A minibinder against a RelE/ParE family toxin

The target was a type II toxin-antitoxin system RelE/ParE family toxin from Bacteroidota: MVEINWTKQAVKDIDNIAEFIAKDSEHYAQIQVQRLLLSVKPLERFPKRGKVVPEKQDPSIREVLVGSYRVIYRIVSKTRIDVPFITANDYLKTALPSKQNNHFFFGWVS

The starting binder had this sequence: PTFEEIYAILEKLKEFVRNDKFDRRKMANALQPLEEVKLPEDKDELADRLFEVANKYEDGKASKEDVLAALDRLEAGLREFEAAQ

The predicted pose of the binder on its target:
């Protein structure tokens, strides 16, 4: 069984997303938070279900899509997955170099 | 979900591969019933291998024969597990 570790940054990203949506609808914000949290449950059994992020520099760094968001995860070992952050699915700004993905991962919120 | 439903999904996916109509995302969605079936780790690994091969196929790094083989191996593993029940 693979353990899913939500990093402090990923939790902050969820909070920021919830606050943004709640300006229009607190109900929809709660729905989106649940979708984000539940999106990683299949990875406990199928860690390679998500696609390697587009740069393909590190096959352990993958994504699952949840509506307007990309949940970025890293396969740390056979028994551990980290979720380091969540970013926007609107990828108009994704032409960044693959070497810098981890740097932008921690600061990217749209 | 029954094993017969899963085998039907796998056969349909093989047909999509043979006819050049295979889509990785549609496959992942179609195989969602596997999440409701309790499997031993070695059978889960066959499914995870299929996800990996399908991702590589989408990127041009695996052949349709590779995808068909991964589908065949998953089906064989599931039939083995079902027979042991």
């Amino acid at each position: 069984m693979v353990e899913i570790n939500w990093t402090k940054q990923a939790v902050k990203d969820i909070d920021n997303i919830a606050e943004f949506i709640a300006k229009d609808s607190e109900h929809y914000a709660q729905i989106q938070v649940q979708r984000l949290l539940l999106s990683v449950k299949p990875l406990e059994r199928f860690p390679k279900r998500g696609k390697v992020v587009p740069e393909k520099q590190d096959p352990s760094i993958r994504e699952v899509l949840v509506g307007s968001y990309r949940v970025i995860y890293r396969i740390v070992s056979k028994t551990r997955i980290d979720v380091p952050f969540i970013t926007a699915n609107d990828y108009l700004k994704t032409a960044l170099p693959s070497k810098q993905n981890n740097h932008f991962f921690f600061g990217w919120v749209s | 979900p029954t094993f017969e439903e899963i085998y039907a999904i796998l056969e349909k996916l093989k047909e999509f591969v043979r006819n050049d109509k295979f889509d990785r995302r549609k496959m992942a969605n179609a195989l969602q019933p596997l999440e409701e079936v309790k499997l031993p780790e070695d059978k889960d690994e066959l499914a995870d291998r299929l996800f990996e091969v399908a991702n590589k196929y989408e990127d041009g790094k695996a052949s349709k024969e590779d995808v068909l083989a991964a589908l065949d191996r998953l089906e064989a593993g599931l039939r083995e597990f079902e027979a042991a029940q």

The site centred on a positively charged target loop running from Phe46 to Val52, with Pro42 and Arg45 just before it. The binder's second and third helices lay against this stretch, and its Asp44, Glu52, Glu58 and Asp59 formed salt bridges with target Arg45, Lys48 and Lys51. All structures and binding effects here, however believable, were computed and not measured. Each trial altered the template, meaning the best binder so far.

Trial 1. With Arg25→Asn and Leu34→Thr, both in helix 2, predicted affinity was far lower. Arg25 had rested on target Leu65, and Leu34 had grazed target Arg45. The variant could not be placed reliably on the target, and the blame could not be divided between the replacements.

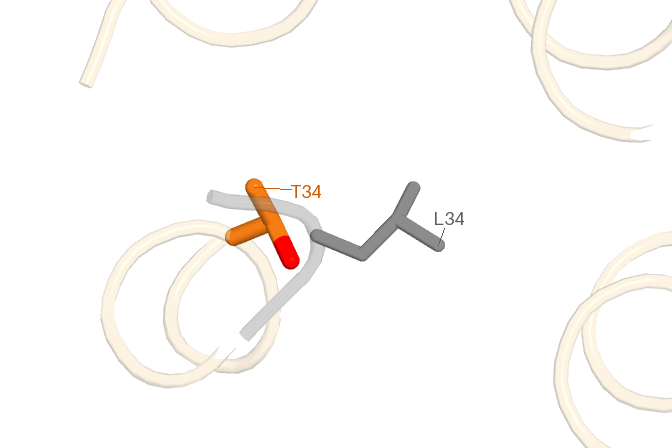
Leu34→Thr, with the old side chain gray and the new one orange; target residues, blue in these close-ups, are too distant to appear here. Throughout, dashed lines are the polar contacts of just the one model drawn; only those that persist from model to model count as bonds in the text.

Trial 2. Glu52→His, in helix 3, scored below the template. Histidine still lay against target Lys48 and made a hydrogen bond to target Arg62, but the salt bridge with Lys48 was gone. A mostly neutral ring was probably a poor substitute for a negative charge beside this lysine.

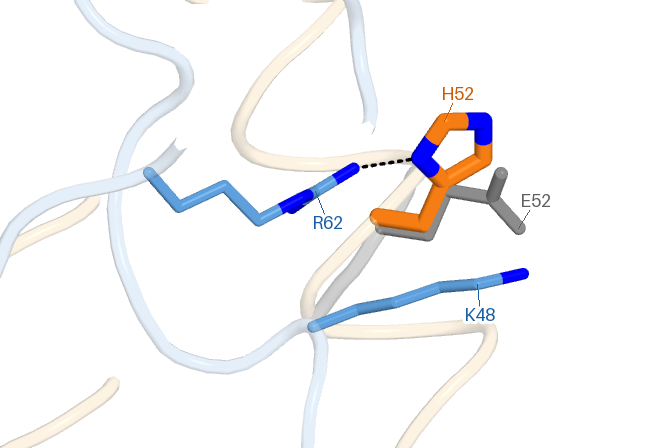
Glu52→His with target Lys48 and Arg62.

Trial 3. Glu41→Met left predicted affinity about the same. Neither side chain at this helix 3 position kept steady contact with the target, which may be why the charge was dispensable.

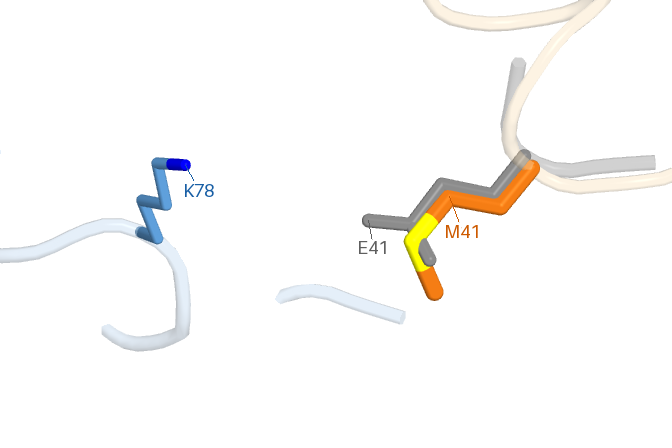
Glu41→Met with target Lys78.

Trial 4. Phe51→Tyr, in helix 3, scored above the template and was carried forward. Both rings packed against target Phe46 and Arg49, so the contacts did not explain the gain. Tyrosine keeps the aromatic surface and adds a hydroxyl, which plausibly suited a spot that was partly hydrophobic and partly polar.

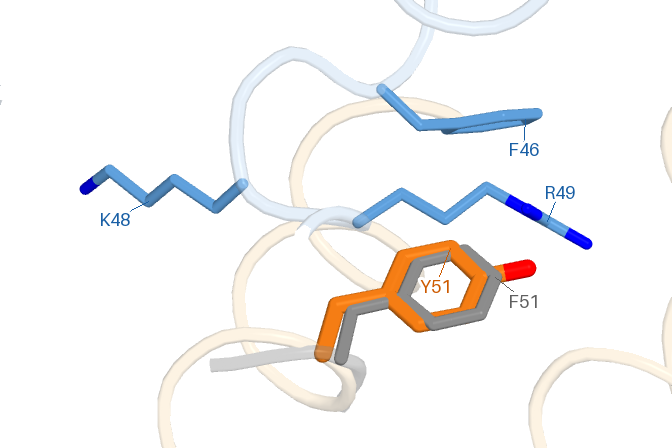
Phe51→Tyr with target Phe46, Lys48 and Arg49.

Trial 5. Leu39→Glu together with Glu52→Gln gave far lower predicted affinity, and no dependable binding position emerged. Leu39, in the loop after helix 2, had only brushed target Arg45, whereas Glu52 had paired with target Lys48. Losing that charge pair or the hydrophobic leucine could each have contributed.

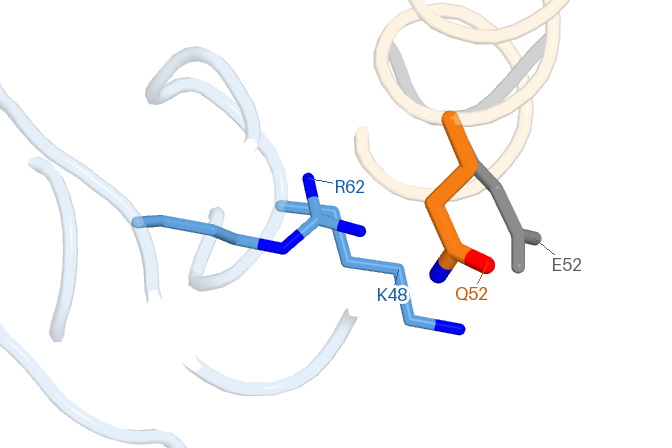
Glu52→Gln, with the variant laid onto the template's pose, beside target Lys48 and Arg62.

Trial 6. Ala28→Glu and Asn29→Gln, in helix 2, scored level with the template. Ala28's backbone had hydrogen-bonded to target Arg49; the glutamate merely skimmed that arginine, and Gln29 lost Asn29's faint contact with it. Binder Glu35 also left target Phe46. In possible compensation, binder Glu52 gained a salt bridge with target Arg62, and binder Asn55 bonded to the backbone of target Lys48 and Arg49.

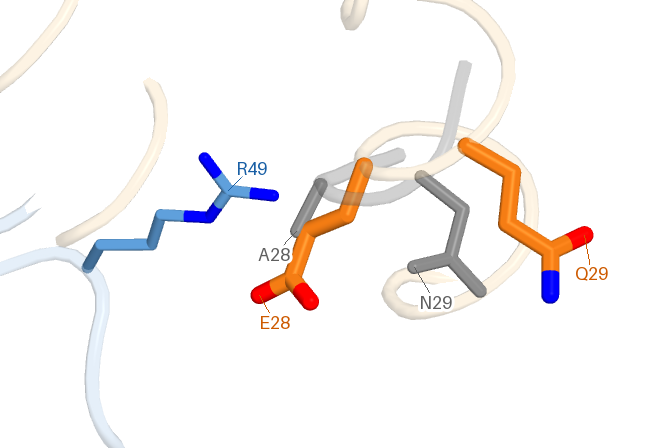
Ala28→Glu and Asn29→Gln with target Arg49.

Trial 7. For Leu34→Asp alone, predicted affinity was far lower, with no reliable pose. The leucine's slight contact with target Arg45 hardly accounted for this. It may have supported the packing of the binder's own helices, a job that neither aspartate nor the small, polar threonine of trial 1 would do well.

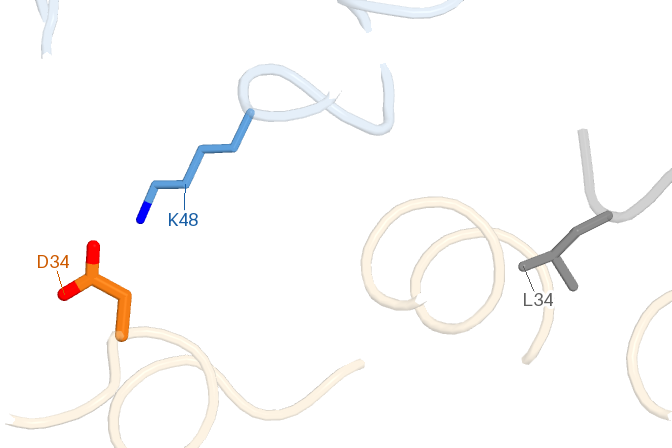
Leu34→Asp, with the variant laid onto the template's pose, near target Lys48.

Trial 8. Glu35→Ile in helix 2 and Asp48→Tyr in helix 3 together scored below the template. Glu35 had touched target Pro42 and Phe46, bonded through its backbone to Arg45 and formed a salt bridge with Arg49. Asp48 had lain along target Phe46, Pro47 and Lys48, bonding to the lysine's backbone. The binder now shifted, putting Ile35 against target Arg35, Leu38 and Val66, and Tyr48 against target Phe46 and Arg49. Backbone hydrogen bonds from binder Ala28 and Val37 were also lost, suggesting that the new packing did not repay the lost polar anchors.

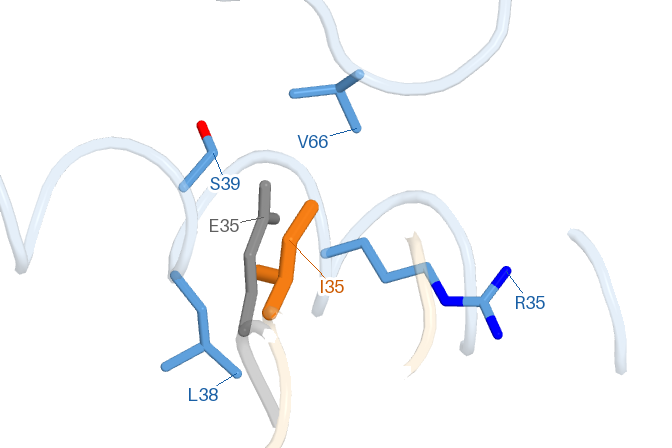
Glu35→Ile, with the old binder laid onto the new pose, among target Arg35, Leu38, Ser39 and Val66.

Trial 9. Arg25→Tyr scored far below the template. The arginine had just reached target Leu65, while the tyrosine packed against target Lys51 and Leu65 and hydrogen-bonded to Glu63. These richer contacts did not explain the loss, a reminder that touching more of the target need not improve a design.

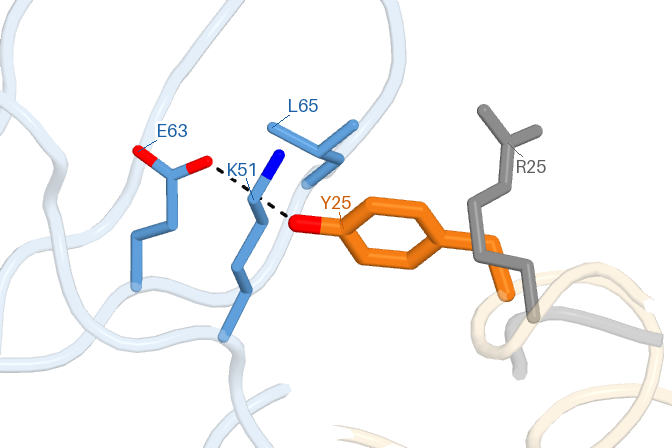
Arg25→Tyr with target Lys51, Glu63 and Leu65.

Trial 10. With Asp48→Asn, predicted affinity was higher, and the variant became the template. Asparagine kept the packing on target Phe46, Pro47 and Lys48 and the bond to the Lys48 backbone, and added one to the Arg45 backbone. Its amide can donate hydrogen bonds to backbone carbonyls, as a carboxylate cannot, which probably helped. Elsewhere, binder Arg24 gained bonds to the backbone of target Lys48 and Arg49, though it neared the like-charged Arg62, and binder Asn55 lost its bond to target Gly50.

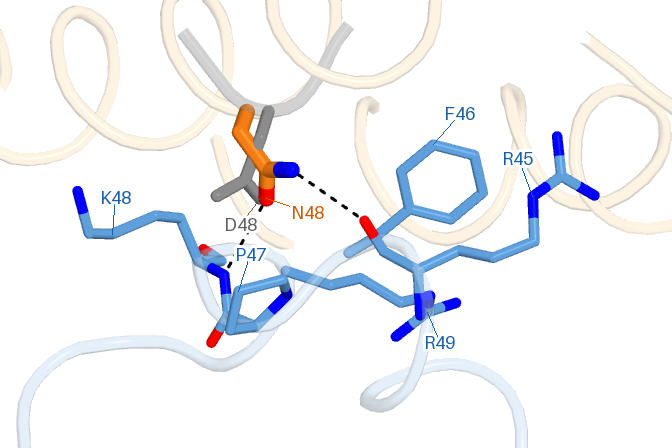
Asp48→Asn with target Arg45, Phe46, Pro47, Lys48 and Arg49.

Trial 11. Leu34→Asp combined with Glu52→Ser scored far below the template and had no trustworthy pose. In the template, Leu34 packed against target Phe46 and Glu52 paired with target Lys48. Since the aspartate alone had been very costly in trial 7, little could be learned about the serine.

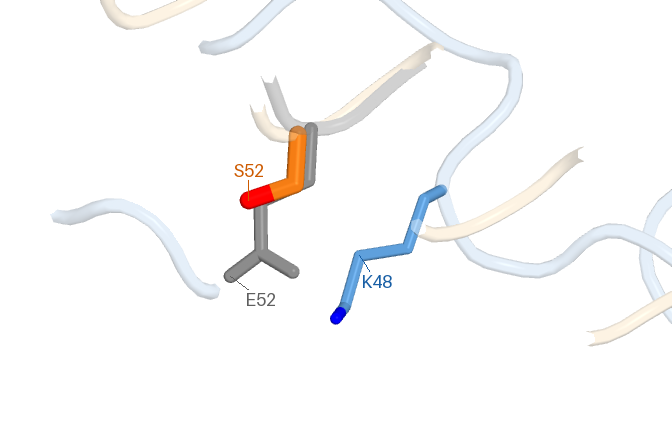
Glu52→Ser, with the variant laid onto the template's pose, beside target Lys48.

Trial 12. After Asn48→His, predicted affinity was far lower, and the binder had no settled position. The asparagine had fitted along the target loop, bonding to the backbone of Arg45 and Lys48. A ring, here or as the tyrosine of trial 8, was perhaps too bulky for that fit.

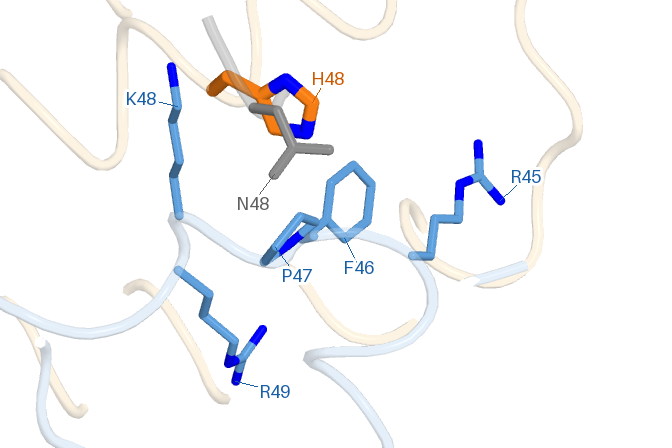
Asn48→His with target Arg45, Phe46, Pro47, Lys48 and Arg49.

Trial 13. Glu35→Phe with Leu39→Glu scored below the template. Phe35 preserved the contacts with target Pro42, Phe46 and Arg45 but could not form the salt bridge with Arg49, and Glu39 made no steady contact. Binder Leu34 traded its packing on target Phe46 for a backbone bond to Arg45, and binder Lys43 came near that like-charged arginine. The missing salt bridge was a plausible cause, though not an isolated one.

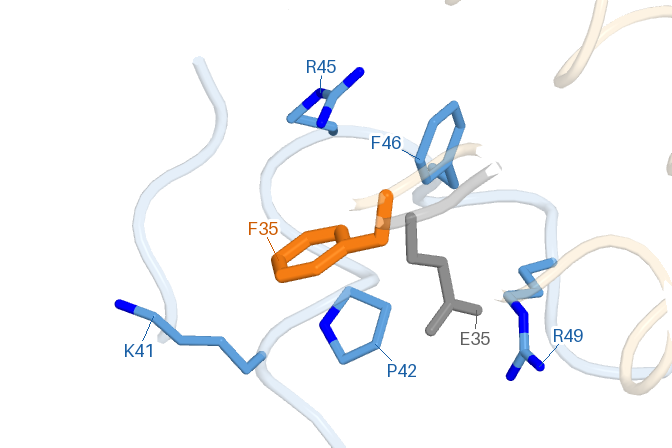
Glu35→Phe with target Lys41, Pro42, Arg45, Phe46 and Arg49.

Trial 14. Ala28→Val and Glu35→Asp gave higher predicted affinity, and both were kept. Val28 packed against target Arg49 without alanine's backbone bond. The shorter Asp35 gave up target Phe46 but retained Pro42, the backbone bond to Arg45 and the salt bridge with Arg49. Binder Asn55 regained its bond to target Gly50. Binder Arg24 lost its bond to target Lys48, but it and Arg25 moved clear of target Arg62 and Lys51, respectively. Reduced repulsion may have helped, although neither replacement could be credited alone.

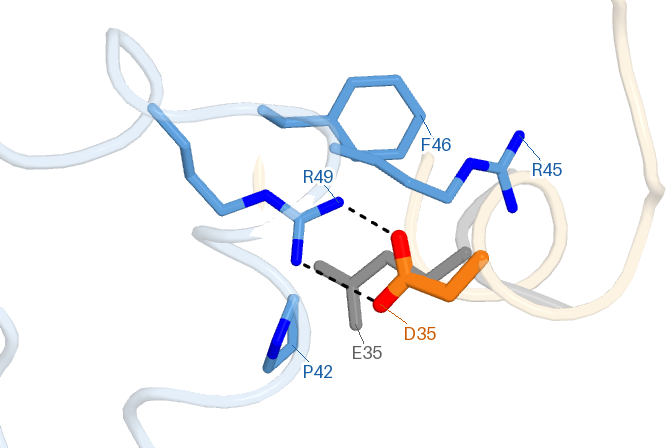
Glu35→Asp with target Pro42, Arg45, Phe46 and Arg49.

Trial 15. Lys21→Glu and Arg24→Tyr scored on a par with the template. Loop position 21 had no lasting target contact either way. Tyr24, in helix 2, reproduced the arginine's bond to the backbone of target Arg49 and its packing on Lys51, so a positive charge seemed unnecessary there. Binder Arg25 gained packing on target Lys51 and a salt bridge with Glu63, without net benefit.

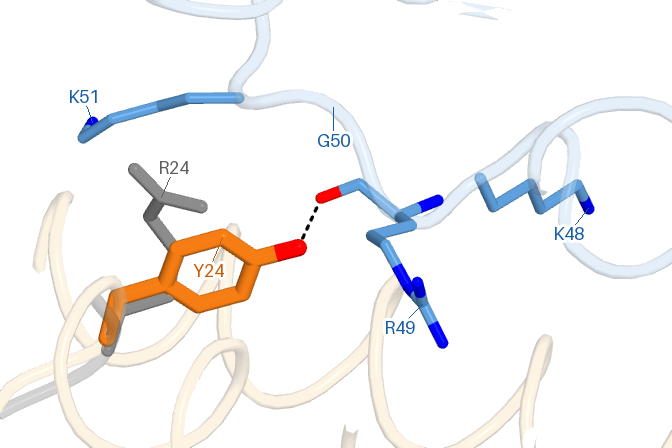
Arg24→Tyr with target Lys48, Arg49, Gly50 and Lys51.

Trial 16. Predicted affinity was essentially unchanged by Phe16→Gln. Neither the aromatic ring nor the polar amide at this helix 1 position engaged the target steadily.

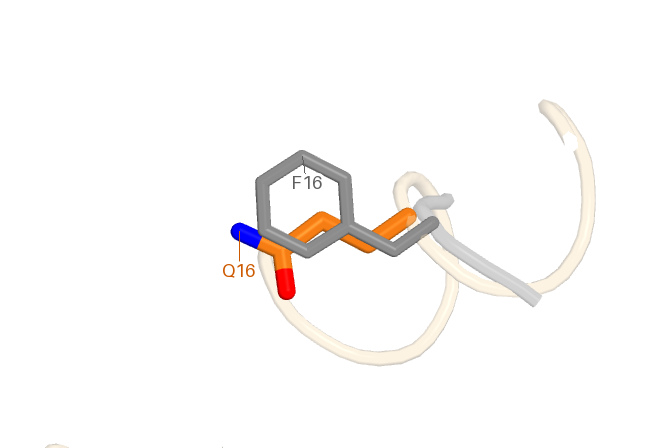
Phe16→Gln, with no target residue near enough to be drawn.

Trial 17. Lys38→Glu scored about even with the template. Although an acid might seem suited to so basic a site, neither residue at this loop position held a target contact, which probably made the charge reversal unimportant.

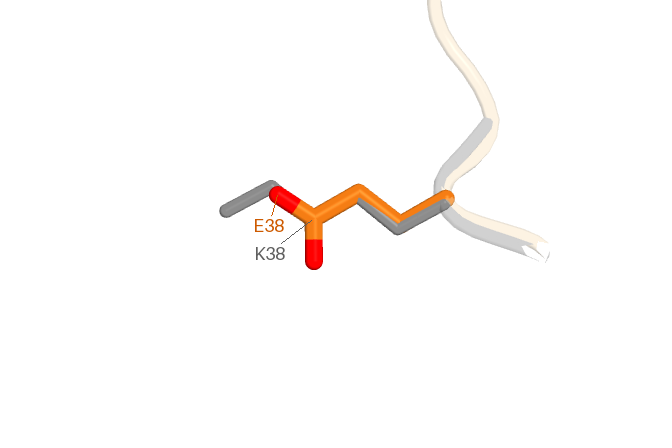
Lys38→Glu, with no target residue within drawing range.

Trial 18. Phe16→Gln paired with Asp23→Lys made no appreciable difference to predicted affinity. Like position 16, position 23, in the loop before helix 2, lacked steady target contact before and after.

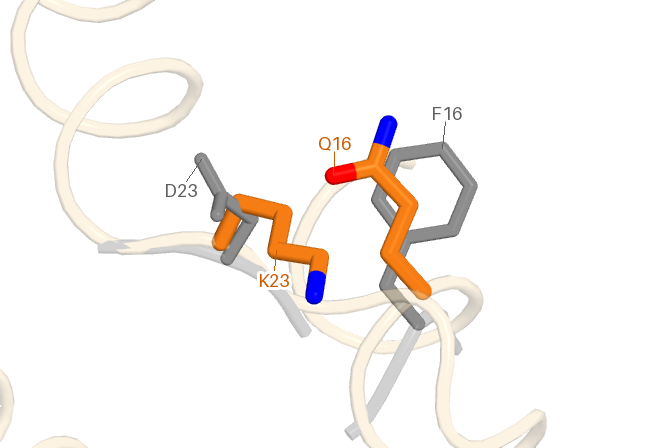
Phe16→Gln and Asp23→Lys, with no target residue close enough to show.

The best design came from trial 14 and carried Ala28→Val, Glu35→Asp, Asp48→Asn and Phe51→Tyr. It had a confidently modelled interface and far higher predicted affinity than the start.

Its sequence was: PTFEEIYAILEKLKEFVRNDKFDRRKMVNALQPLDEVKLPEDKDELANRLYEVANKYEDGKASKEDVLAALDRLEAGLREFEAAQ

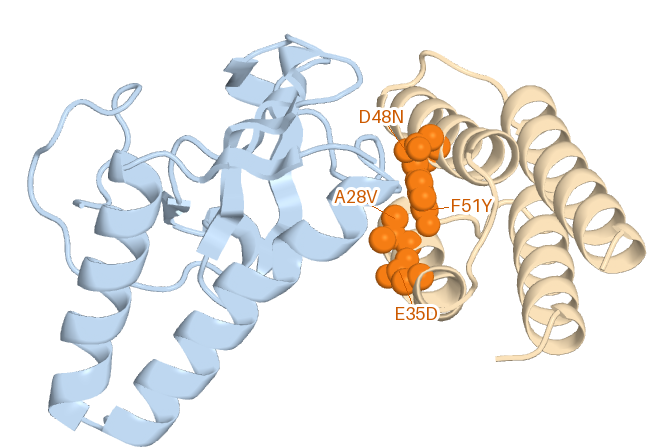
The final complex, with the target pale blue, the binder pale orange and side chains that differ from the start as orange spheres.

The predictions favored a binder that met the target loop's side chains and backbone alike. Acids at binder positions 35, 44, 52 and 58 paired with target Arg49, Arg45, Lys48 and Lys51, respectively, although 44 and 58 were never varied. Position 48 did best with a compact, neutral amide that bonded to the target backbone, as Asn55 also did. Tyrosine was preferred at 51, where it finally both packed against and hydrogen-bonded to target Arg49. Together with Leu34 and Ala47, it also covered target Phe46, while Val28 lay on Arg49 and position 24 accepted arginine or tyrosine.

The predictions argued against a polar residue at 34, a ring at 48, replacing Arg25, and removing the charge at 35 or 52, though some of that evidence came from paired replacements. Changes at positions without steady target contact offered no predicted gain.